# Design review: an antibody Fv against PSB27-H1

A phenylalanine at the end of a helix stands out in this site on PSB27-H1, a chloroplast photosystem II repair protein from Arabidopsis thaliana. It lies between a helical face rich in small side chains and a patch of lysine and arginine.

Target sequence: AEDEEYIKDTSAVISKVRSTLSMQKTDPNVADAVAELREASNSWVAKYRKEKALLGKASFRDIYSALNAVSGHYVSFGPTAPIPAKRKARILEEMETAEKALTRGR

Starting Fv: VH: EVQLVQSGAEVKKPGESLKISCKGSGYTFTEYDIGWVRQMPGKGLEWMGLILIDEGFTEYSPSFQGQVTISADKSITTAYLQWSSLKASDTAMYYCARMRNYFSFYADSWGQGTLVTVSS VL: DIVMTQTPLSSPVTLGQPASISCRSSQSLLLLPGNNLLSWLQQRPGQPPRLLIYEASKRYSGVPDRFSGSGAGTDFTLKISRVEAEDVGVYYCMQNYKFPNTFGGGTKVEIK

A model of the two together, with the target as the first chain:
């Protein structure tokens, strides 16, 4: 069903955010991971932002906000500029909250 | 209420040093960034650089890299813009601006400005 | 750096009539679908800049509803539905997409 696809796709993008933000700043693959996350973020938003049933869901709003924050950092400062530690923690906390809402159909 | 209060106008000679300040109040200082903007007489606005207050990370626009130093003192909720050797071309109005968190980087509150005049 | 081009340079307007200001960027300001990182600022005579619109179309807190922003990608518009005397000043667009933030050249709104 559409709800199953939404849960699957959203969980995948959350996982991609977590894995990318967990990389050491010296990891030679960080730029590629950032590029992949950018594409995944763009695809997720394009697919779901126009679905009326999702606009009211906390999971959608929280993920959308987090993806914009991550994408904005890397566009502005480059793929190898680490997100400052406290800001990264806030983003990851928002992702966790969204994931909990997601599993409750919210 | 959010306020950014800047230090007073300065009249200096070429070669002198200068440090101007921007004190934030009415909000949690470490949750926002501070940017500095130059407005030359009769001209538009130019972004000089920013400081991520909590981390101390600074970033400068290319034309200002190496020309000024941006810093902050969290204990007194104050950001600074500093020149080691002023030039006549530094004559301008300088604004500090509070930057929205989460990398949207729009400036939602502005200081009143500090006029710096550099003349021989 | 992203170049921001504003038109017109000057917009003399009769009180109570609308004003419209255009801003074009040298590249798209679309961060993710639906989110265009473009701000509009107002600078009244002798005053610092003031935020009016963020994310192309969102009105900042305390900004009168006669101000509205629209547009996407590279082409953006600020509209003042009914110009009041307090609206005199210079208006700037600013891109927040890529550091360093850059500004349009400004549009002077004045009462004729």
């Amino acid at each position: 069903a559409e709800d199953e696809e939404y849960i699957k796709d959203t969980s995948a993008v959350i996982s991609k955010v977590r894995s990318t933000l967990s990389m050491q700043k010296t990891d030679p693959n960080v730029a590629d991971a950032v590029a992949e996350l950018r594409e995944a973020s763009n695809s997720w938003v394009a697919k779901y932002r126009k679905e009326k049933a999702l606009l009211g869901k906390a999971s959608f709003r929280d993920i959308y906000s987090a993806l914009n924050a991550v994408s904005g950092h890397y566009v502005s400062f480059g793929p190898t500029a680490p997100i400052p530690a406290k800001r990264k923690a806030r983003i990851l906390e928002e992702m966790e909250t969204a994931e909990k809402a997601l599993t409750r159909g919210r | 209420e959010v306020q950014l209060v800047q230090s007073g106008a300065e009249v200096k000679k070429p070669g002198e040093s200068l440090k101007i300040s921007c004190k934030g109040s009415g909000y949690t200082f470490t949750e926002y960034d501070i940017g500095w903007v130059r407005q030359m007489p009769g001209k538009g606005l130019e972004w000089m650089g920013l400081i991520l207050i909590d981390e101390g990370f600074t970033e400068y626009s290319p034309s200002f890299q190496g020309q000024v130093t941006i810093s902050a003192d969290k204990s007194i909720t104050t950001a600074y813009l500093q020149w080691s050797s002023l030039k006549a071309s530094d004559t301008a109005m300088y604004y500090c601006a509070r930057m929205r968190n989460y990398f949207s980087f729009y400036a939602d509150s502005w200081g009143q400005g500090t006029l710096v005049t550099v003349s021989s | 750096d992203i170049v921001m081009t504003q038109t017109p340079l000057s917009s003399p307007v009769t009180l109570g009539q609308p004003a419209s200001i255009s801003c074009r960027s040298s590249q798209s300001l679309l961060l993710l679908p639906g989110n265009n990182l473009l701000s509009w600022l107002q600078q009244r005579p002798g005053q610092p800049p003031r935020l009016l619109i963020y994310e192309a179309s969102k009105r900042y807190s305390g900004v009168p509803d006669r101000f509205s922003g629209s547009g996407a990608g590279t082409d953006f518009t600020l509209k003042i539905s009914r110009v009041e005397a307090e609206d005199v000043g210079v208006y700037y667009c600013m891109q927040n997409y890529k550091f360093p933030n850059t500004f349009g050249g400004g549009t002077k709104v004045e009462i004729k």

All structures and binding effects here are computed predictions, and none comes from an experiment. Numbering runs sequentially along each chain. Binder residues carry VH or VL, and target residues have no prefix. Each mutant is made from the best design so far, the incumbent, and compared with it.

At the start, CDR-L1 lies across the helical face around N42 and N68, and CDR-L3 meets V75, S76 and F77. The VH loops cover F77 and the basic patch of K86, R87 and R90.

## The helical face and the approach to R87

VH L50→K + VH F105→N + VL L32→S + VL K98→Q has a large predicted cost for complex formation. In the incumbent, VH L50 and VH F105 rest against F77, while VL L32 fits among residues including V45, L67 and S71. The mutant cannot be placed reliably on the target. Turning these hydrophobic side chains polar is the likely cause, though their shares cannot be separated.

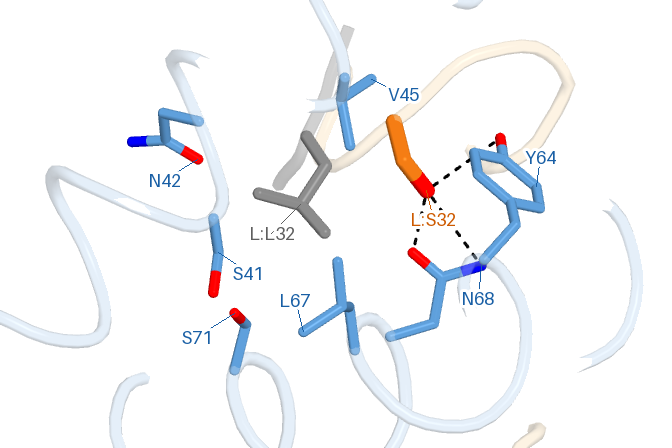
VL L32→S beside V45, L67 and S71, with the old side chain gray, the new one orange and target residues blue. Only one of the repeated predictions is pictured each time, with dashes for its possible hydrogen bonds; a bond that most other predictions lack is treated as absent in the text.

VH N101→Y: no real change in predicted binding. The asparagine only grazes R87, whereas the tyrosine lies against R87 and R90 and hydrogen bonds to both. Packing elsewhere is lost, including that of VL L32 on V45, which may offset the new contacts.

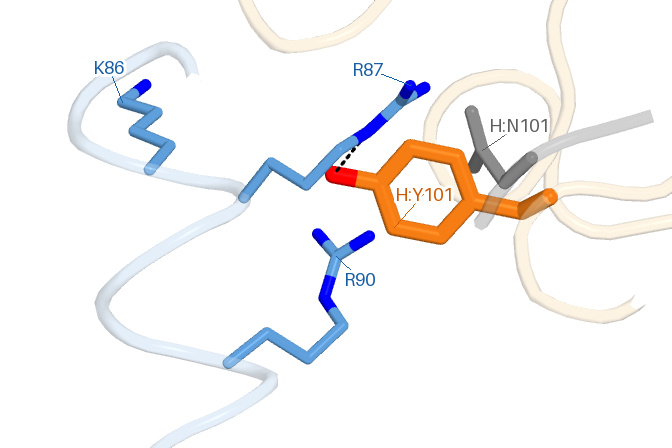
VH N101→Y with K86, R87 and R90.

Carrying VH E55→D + VH N101→G + VL F99→V, the Fv is expected to bind more weakly than the incumbent. The shorter VH D55 gives up packing on P84 and a hydrogen bond to the A85 backbone. VL V99 still touches S76 and F77 but loses its backbone bond to S76. A new backbone bond from VH G101 to R87 apparently does not compensate.

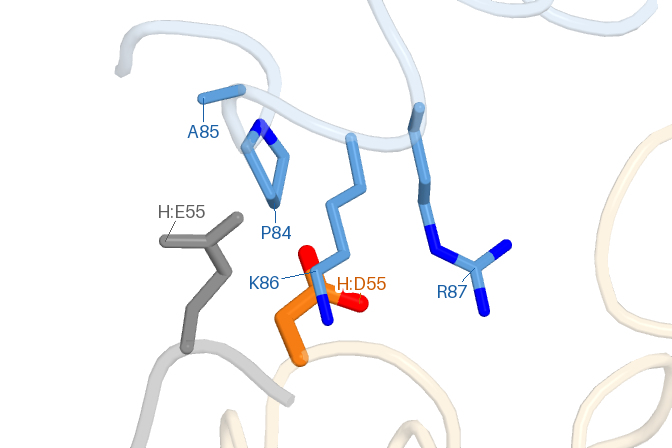
VH E55→D next to P84, A85, K86 and R87.

Modelled binding under VH Y102→T + VL N35→L + VL Y97→L + VL F99→M is impaired. VH T102 keeps the contact with R90. The VL changes remove hydrogen bonds to N68, R38 and S76 respectively, and this combined loss of polar anchoring may explain the decline.

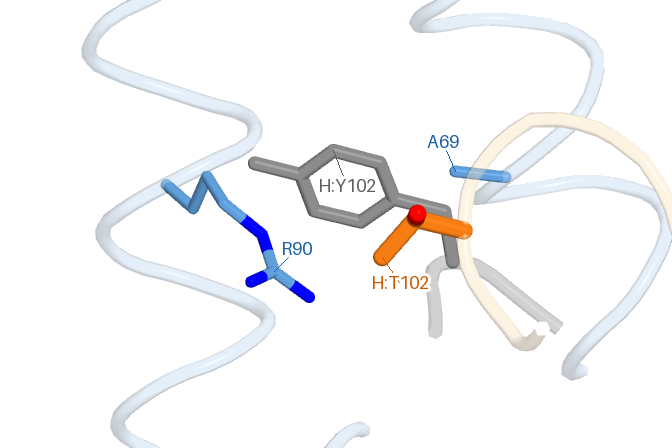
VH Y102→T with A69 and R90.

For VH N101→S + VL N96→D + VL Y97→F, the computed effect on complex formation is negligible. Lacking a hydroxyl, VL F97 drops the bond to R38 but stays on V75. VH S101 gains a backbone bond to R87, and VL position 96 makes no lasting contact either way. The hydroxyl therefore looks dispensable, at least in this combination.

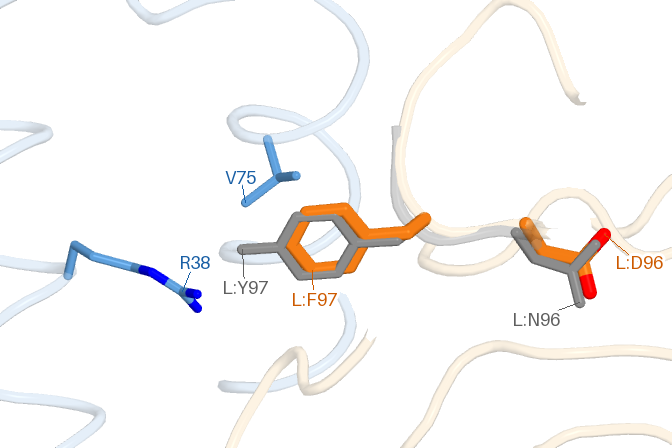
VL Y97→F + VL N96→D, shown with R38 and V75.

## CDR-L1 and the acidic side of VH

VH L52→Y + VH E55→L + VL L31→R + VL P33→Q: a far worse binder in prediction. The incumbent's VL L31 lies over S71, G72 and V75, VL P33 sits against N42, V45 and A46, and both VH residues touch P84. No dependable pose emerges for the mutant. Long polar side chains plausibly fit the helical face badly, but the VH changes may contribute too.

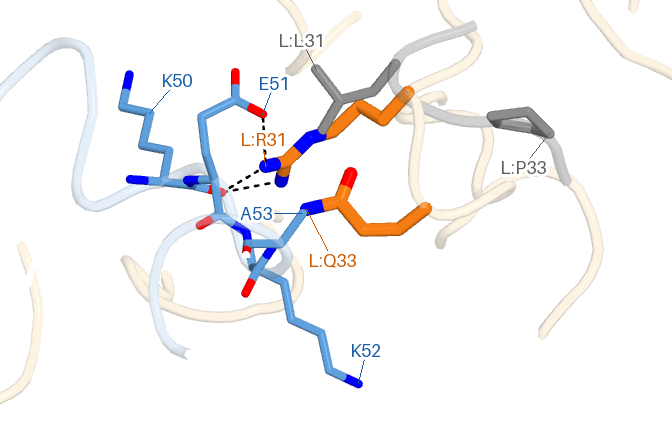
VL L31→R + VL P33→Q with K50, E51, K52 and A53, the old binder overlaid on the new pose.

With VH D33→Y + VH D54→Y + VL P33→H + VL F99→L, the Fv is predicted to be weaker than the incumbent. The tyrosines remove salt bridges to R87 and K86. VH Y33 finds new packing and a hydrogen bond to R87, but VH Y54 finds no stable partner. VL H33 leaves N42, V45 and A46 to lean on R49, while VL L99 keeps S76 and F77. Lost charge pairing and lost proline packing are both plausible causes.

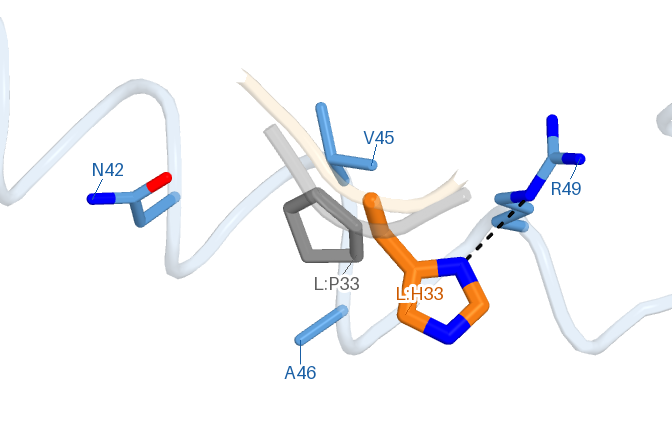
VL P33→H with N42, V45, A46 and R49.

Predicted binding under VH D33→S + VH D54→E + VH Y102→E is roughly preserved. The same salt bridges disappear, and VH E102 only brushes R90, where the tyrosine packs. However, VH E31 now pairs with K86, which suggests that neighbouring acids can stand in for each other at this patch.

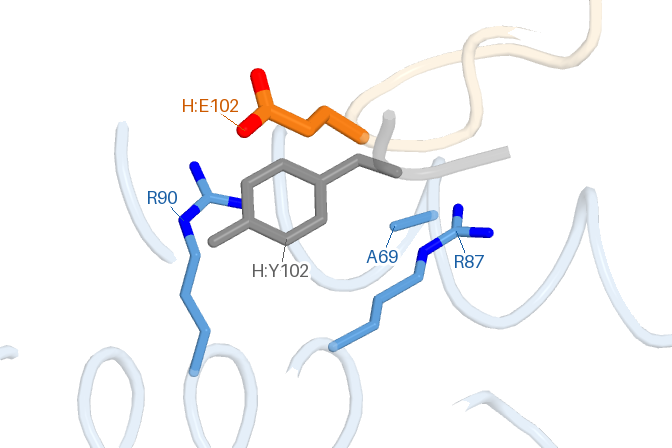
VH Y102→E near A69, R87 and R90.

VH E31→K makes no appreciable difference to modelled complex formation. Both side chains sit at the fringe of R90, and VH D54 picks up a salt bridge to R87 in the mutant. The position seems too peripheral for a charge reversal to matter much.

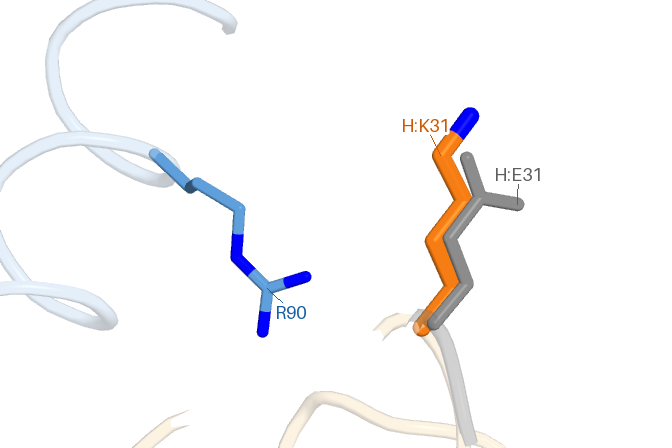
VH E31→K and R90, with the old binder superposed on the new pose.

VH D54→V + VL L30→D + VL G34→D: a much poorer predicted binder. VH V54 touches K86 but cannot pair with its charge. VL D30 gains a backbone bond to R38 and VL D34 a salt bridge to R49, yet VL L32 slips off S71 and VL F99 stops packing against S76. These mixed shifts do not fully explain so large a drop.

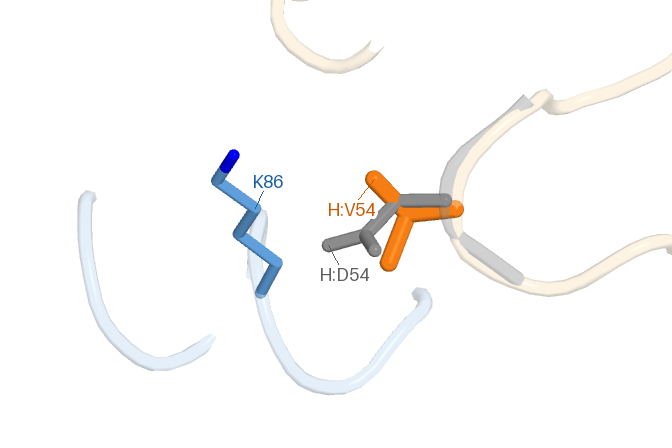
VH D54→V beside K86.

## CDR-H3 and its neighbours

Carrying VH N101→Q + VH F103→M + VL L31→Y, the Fv is expected to be far weaker than the incumbent. Beforehand, VH F103 contacts A69, H73 and R87, and VL L31 fits closely over G72. The mutant's pose is too uncertain to read. A tyrosine may be too bulky over that glycine, though the CDR-H3 changes cannot be ruled out.

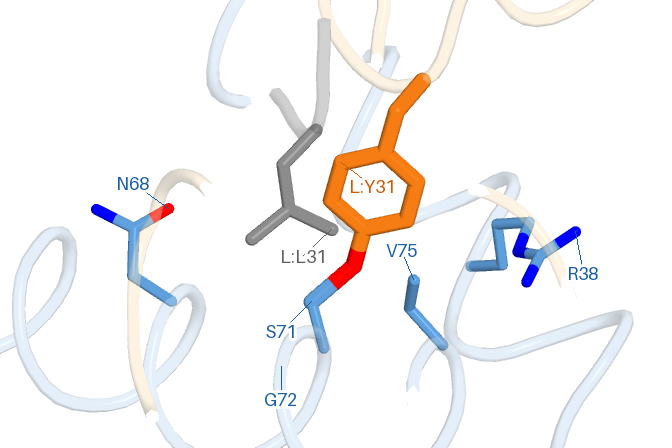
VL L31→Y with R38, N68, S71, G72 and V75.

Computed binding under VH Y102→W is improved. Both rings lie against R90, and no new partner appears. The larger indole probably offers the arginine a broader surface for stacking and cation–π attraction. This mutant becomes the incumbent.

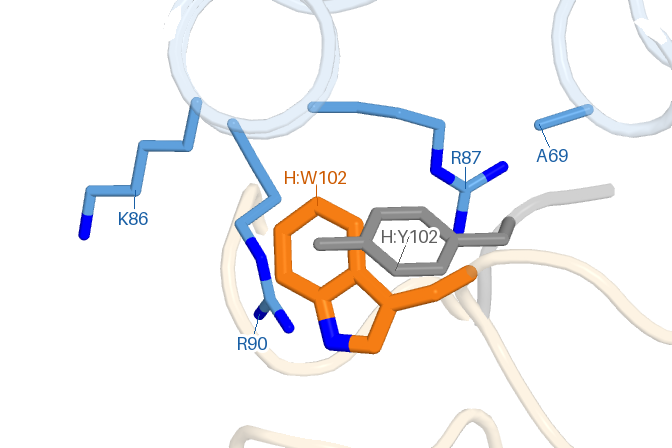
VH Y102→W among A69, K86, R87 and R90.

For VH D54→E + VH W102→T + VH F103→S, the predicted consequence is essentially no difference. VH T102 still meets R90, and VH S103 trades packing on A69 for a hydrogen bond to S65. New salt bridges, from VH E54 to R90 and from VH E55 to R87, may make up for the missing rings. The incumbent keeps its tryptophan.

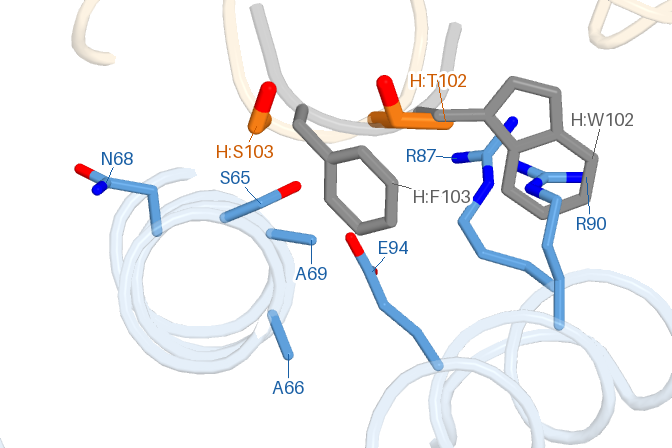
VH W102→T + VH F103→S with S65, A69, R87 and R90.

VH E55→D + VH F103→Y + VL N35→L + VL Y97→L: about the same modelled binding. VH D55 stays on P84 and K86, its bonds to the target backbone shifting toward R87, and VH Y103 adds contact with N68. VL L35 replaces a hydrogen bond to N68 with packing, while VL L97 holds V75. The exchanges look even, and the incumbent stays.

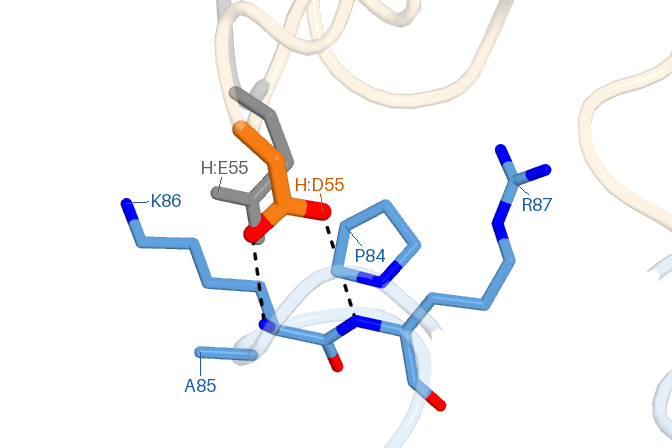
VH E55→D alongside P84, A85, K86 and R87.

## CDR-H2 and the stretch from P84 to R90

Bearing VH D54→W + VL P33→Y + VL K98→Q, the Fv is predicted to bind much more weakly than the incumbent. VH W54 remains on K86 without a complementary charge, and VL Q98 adds a bond to the V75 backbone. VL Y33 keeps V45 and A46, but neither it nor VL L32 now packs against N42. Replacing the rigid proline may distort CDR-L1, and losing the acid may add to the cost.

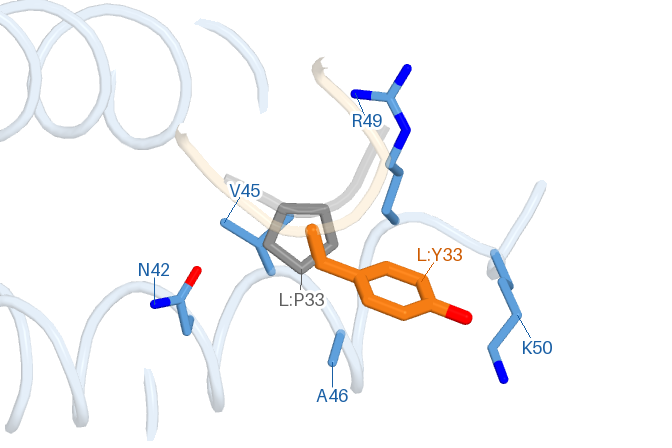
VL P33→Y with N42, V45, A46 and R49.

Predicted binding under VH D54→E + VH E55→D + VL Y97→L is improved. VH E54 keeps K86 and VL L97 keeps V75, while VH D55 retains only its packing on P84. The contacts do not account for the gain, and no change is tested alone. All three pass into the new incumbent.

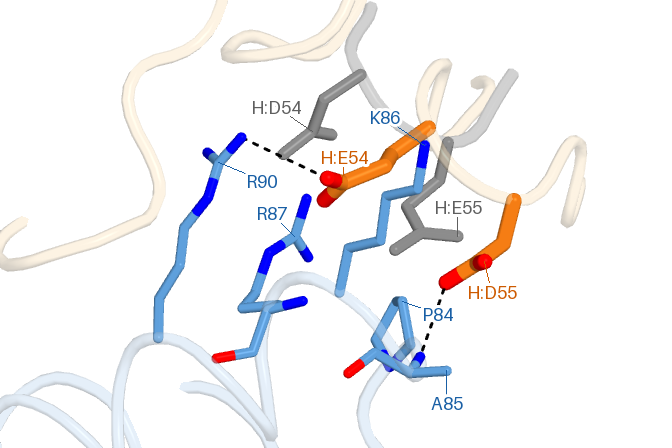
VH D54→E + VH E55→D with P84, K86, R87 and R90.

VH E31→R + VH D33→S + VL N35→L + VL L97→Y brings a large computed loss in complex formation. The changes remove the VH D33 salt bridge to R87 and the VL N35 hydrogen bond to N68, and put a positive charge near R90. No trustworthy pose remains. VH S33 and VL L35 are each tolerated in another mutant, so the combination may be what hurts.

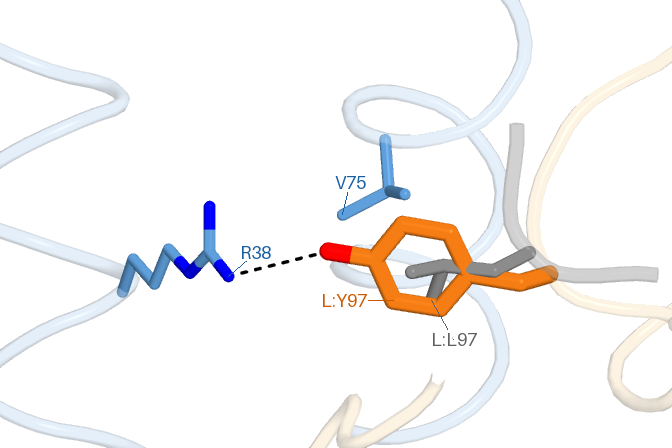
VL L97→Y with R38 and V75.

VH E31→R + VH L52→M + VH G56→D + VL L30→E: a better predicted binder. Where VH L52 touches only P84, the flexible methionine reaches F77, P84 and R87. VH R31 rests against R90 despite their like charges, VH D56 makes no lasting contact, and VL E30 only skims R38. The methionine is the most visible explanation, though it is not isolated. All four changes are kept.

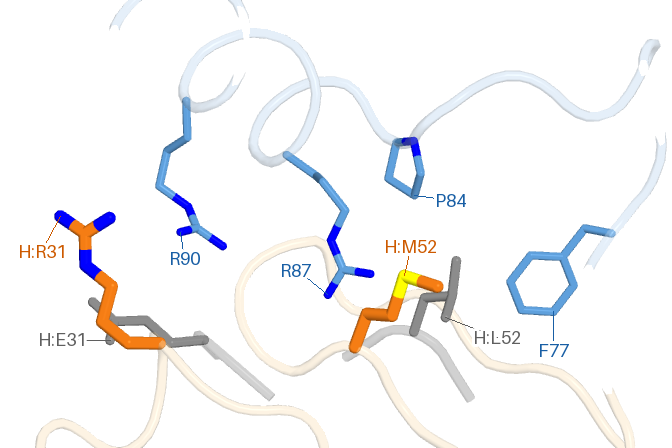
VH L52→M + VH E31→R with F77, P84, R87 and R90.

## The whole interface

That mutant is the best design overall, with far better predicted binding than the start and a confidently modelled interface. It carries VH E31→R + VH L52→M + VH D54→E + VH E55→D + VH G56→D + VH Y102→W + VL L30→E + VL Y97→L.

Final Fv: VH: EVQLVQSGAEVKKPGESLKISCKGSGYTFTRYDIGWVRQMPGKGLEWMGLIMIEDDFTEYSPSFQGQVTISADKSITTAYLQWSSLKASDTAMYYCARMRNWFSFYADSWGQGTLVTVSS VL: DIVMTQTPLSSPVTLGQPASISCRSSQSLELLPGNNLLSWLQQRPGQPPRLLIYEASKRYSGVPDRFSGSGAGTDFTLKISRVEAEDVGVYYCMQNLKFPNTFGGGTKVEIK

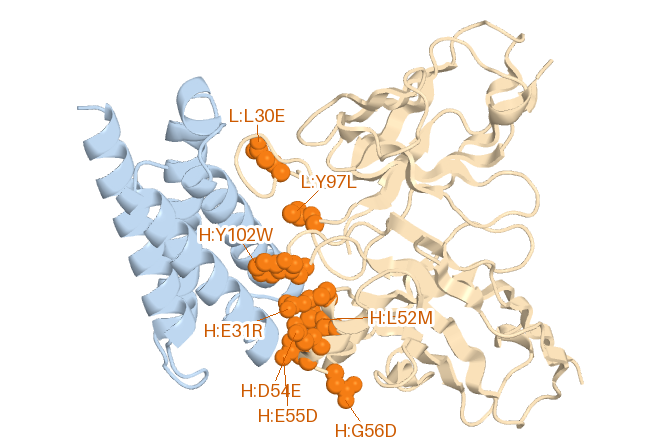
The final complex, with the target pale blue, the binder pale orange and side chains that differ from the start as orange spheres.

On the helical face, the predictions favor compact nonpolar side chains: VL L31 over G72, VL L32 between V45 and L67, and VL P33 against A46. Every mutant that replaces one of them fares worse, though always alongside other changes. The same holds for VL F99 beside S76 and F77. Leucine suffices at VL 97 to cover V75.

At the basic patch, they favor a broad aromatic ring with acids nearby. VH W102 is the only gain traced to a single change, and in the final model it touches A69, R90, I91 and E94. VH D33 pairs with R87, VH E54 pairs with R90, VH D55 bonds to the backbone from A85 to R87, and VH M52 spans F77 and P84. VH 31, 101 and 103 accept varied side chains in at least some combinations.

The predictions argue against polar or bulky replacements at VL 31 to 33, uncharged residues at VH 54, and stripping the hydrophobic cover from F77. An added hydrogen bond or salt bridge is a poor guide to predicted gain when the surrounding packing gives way.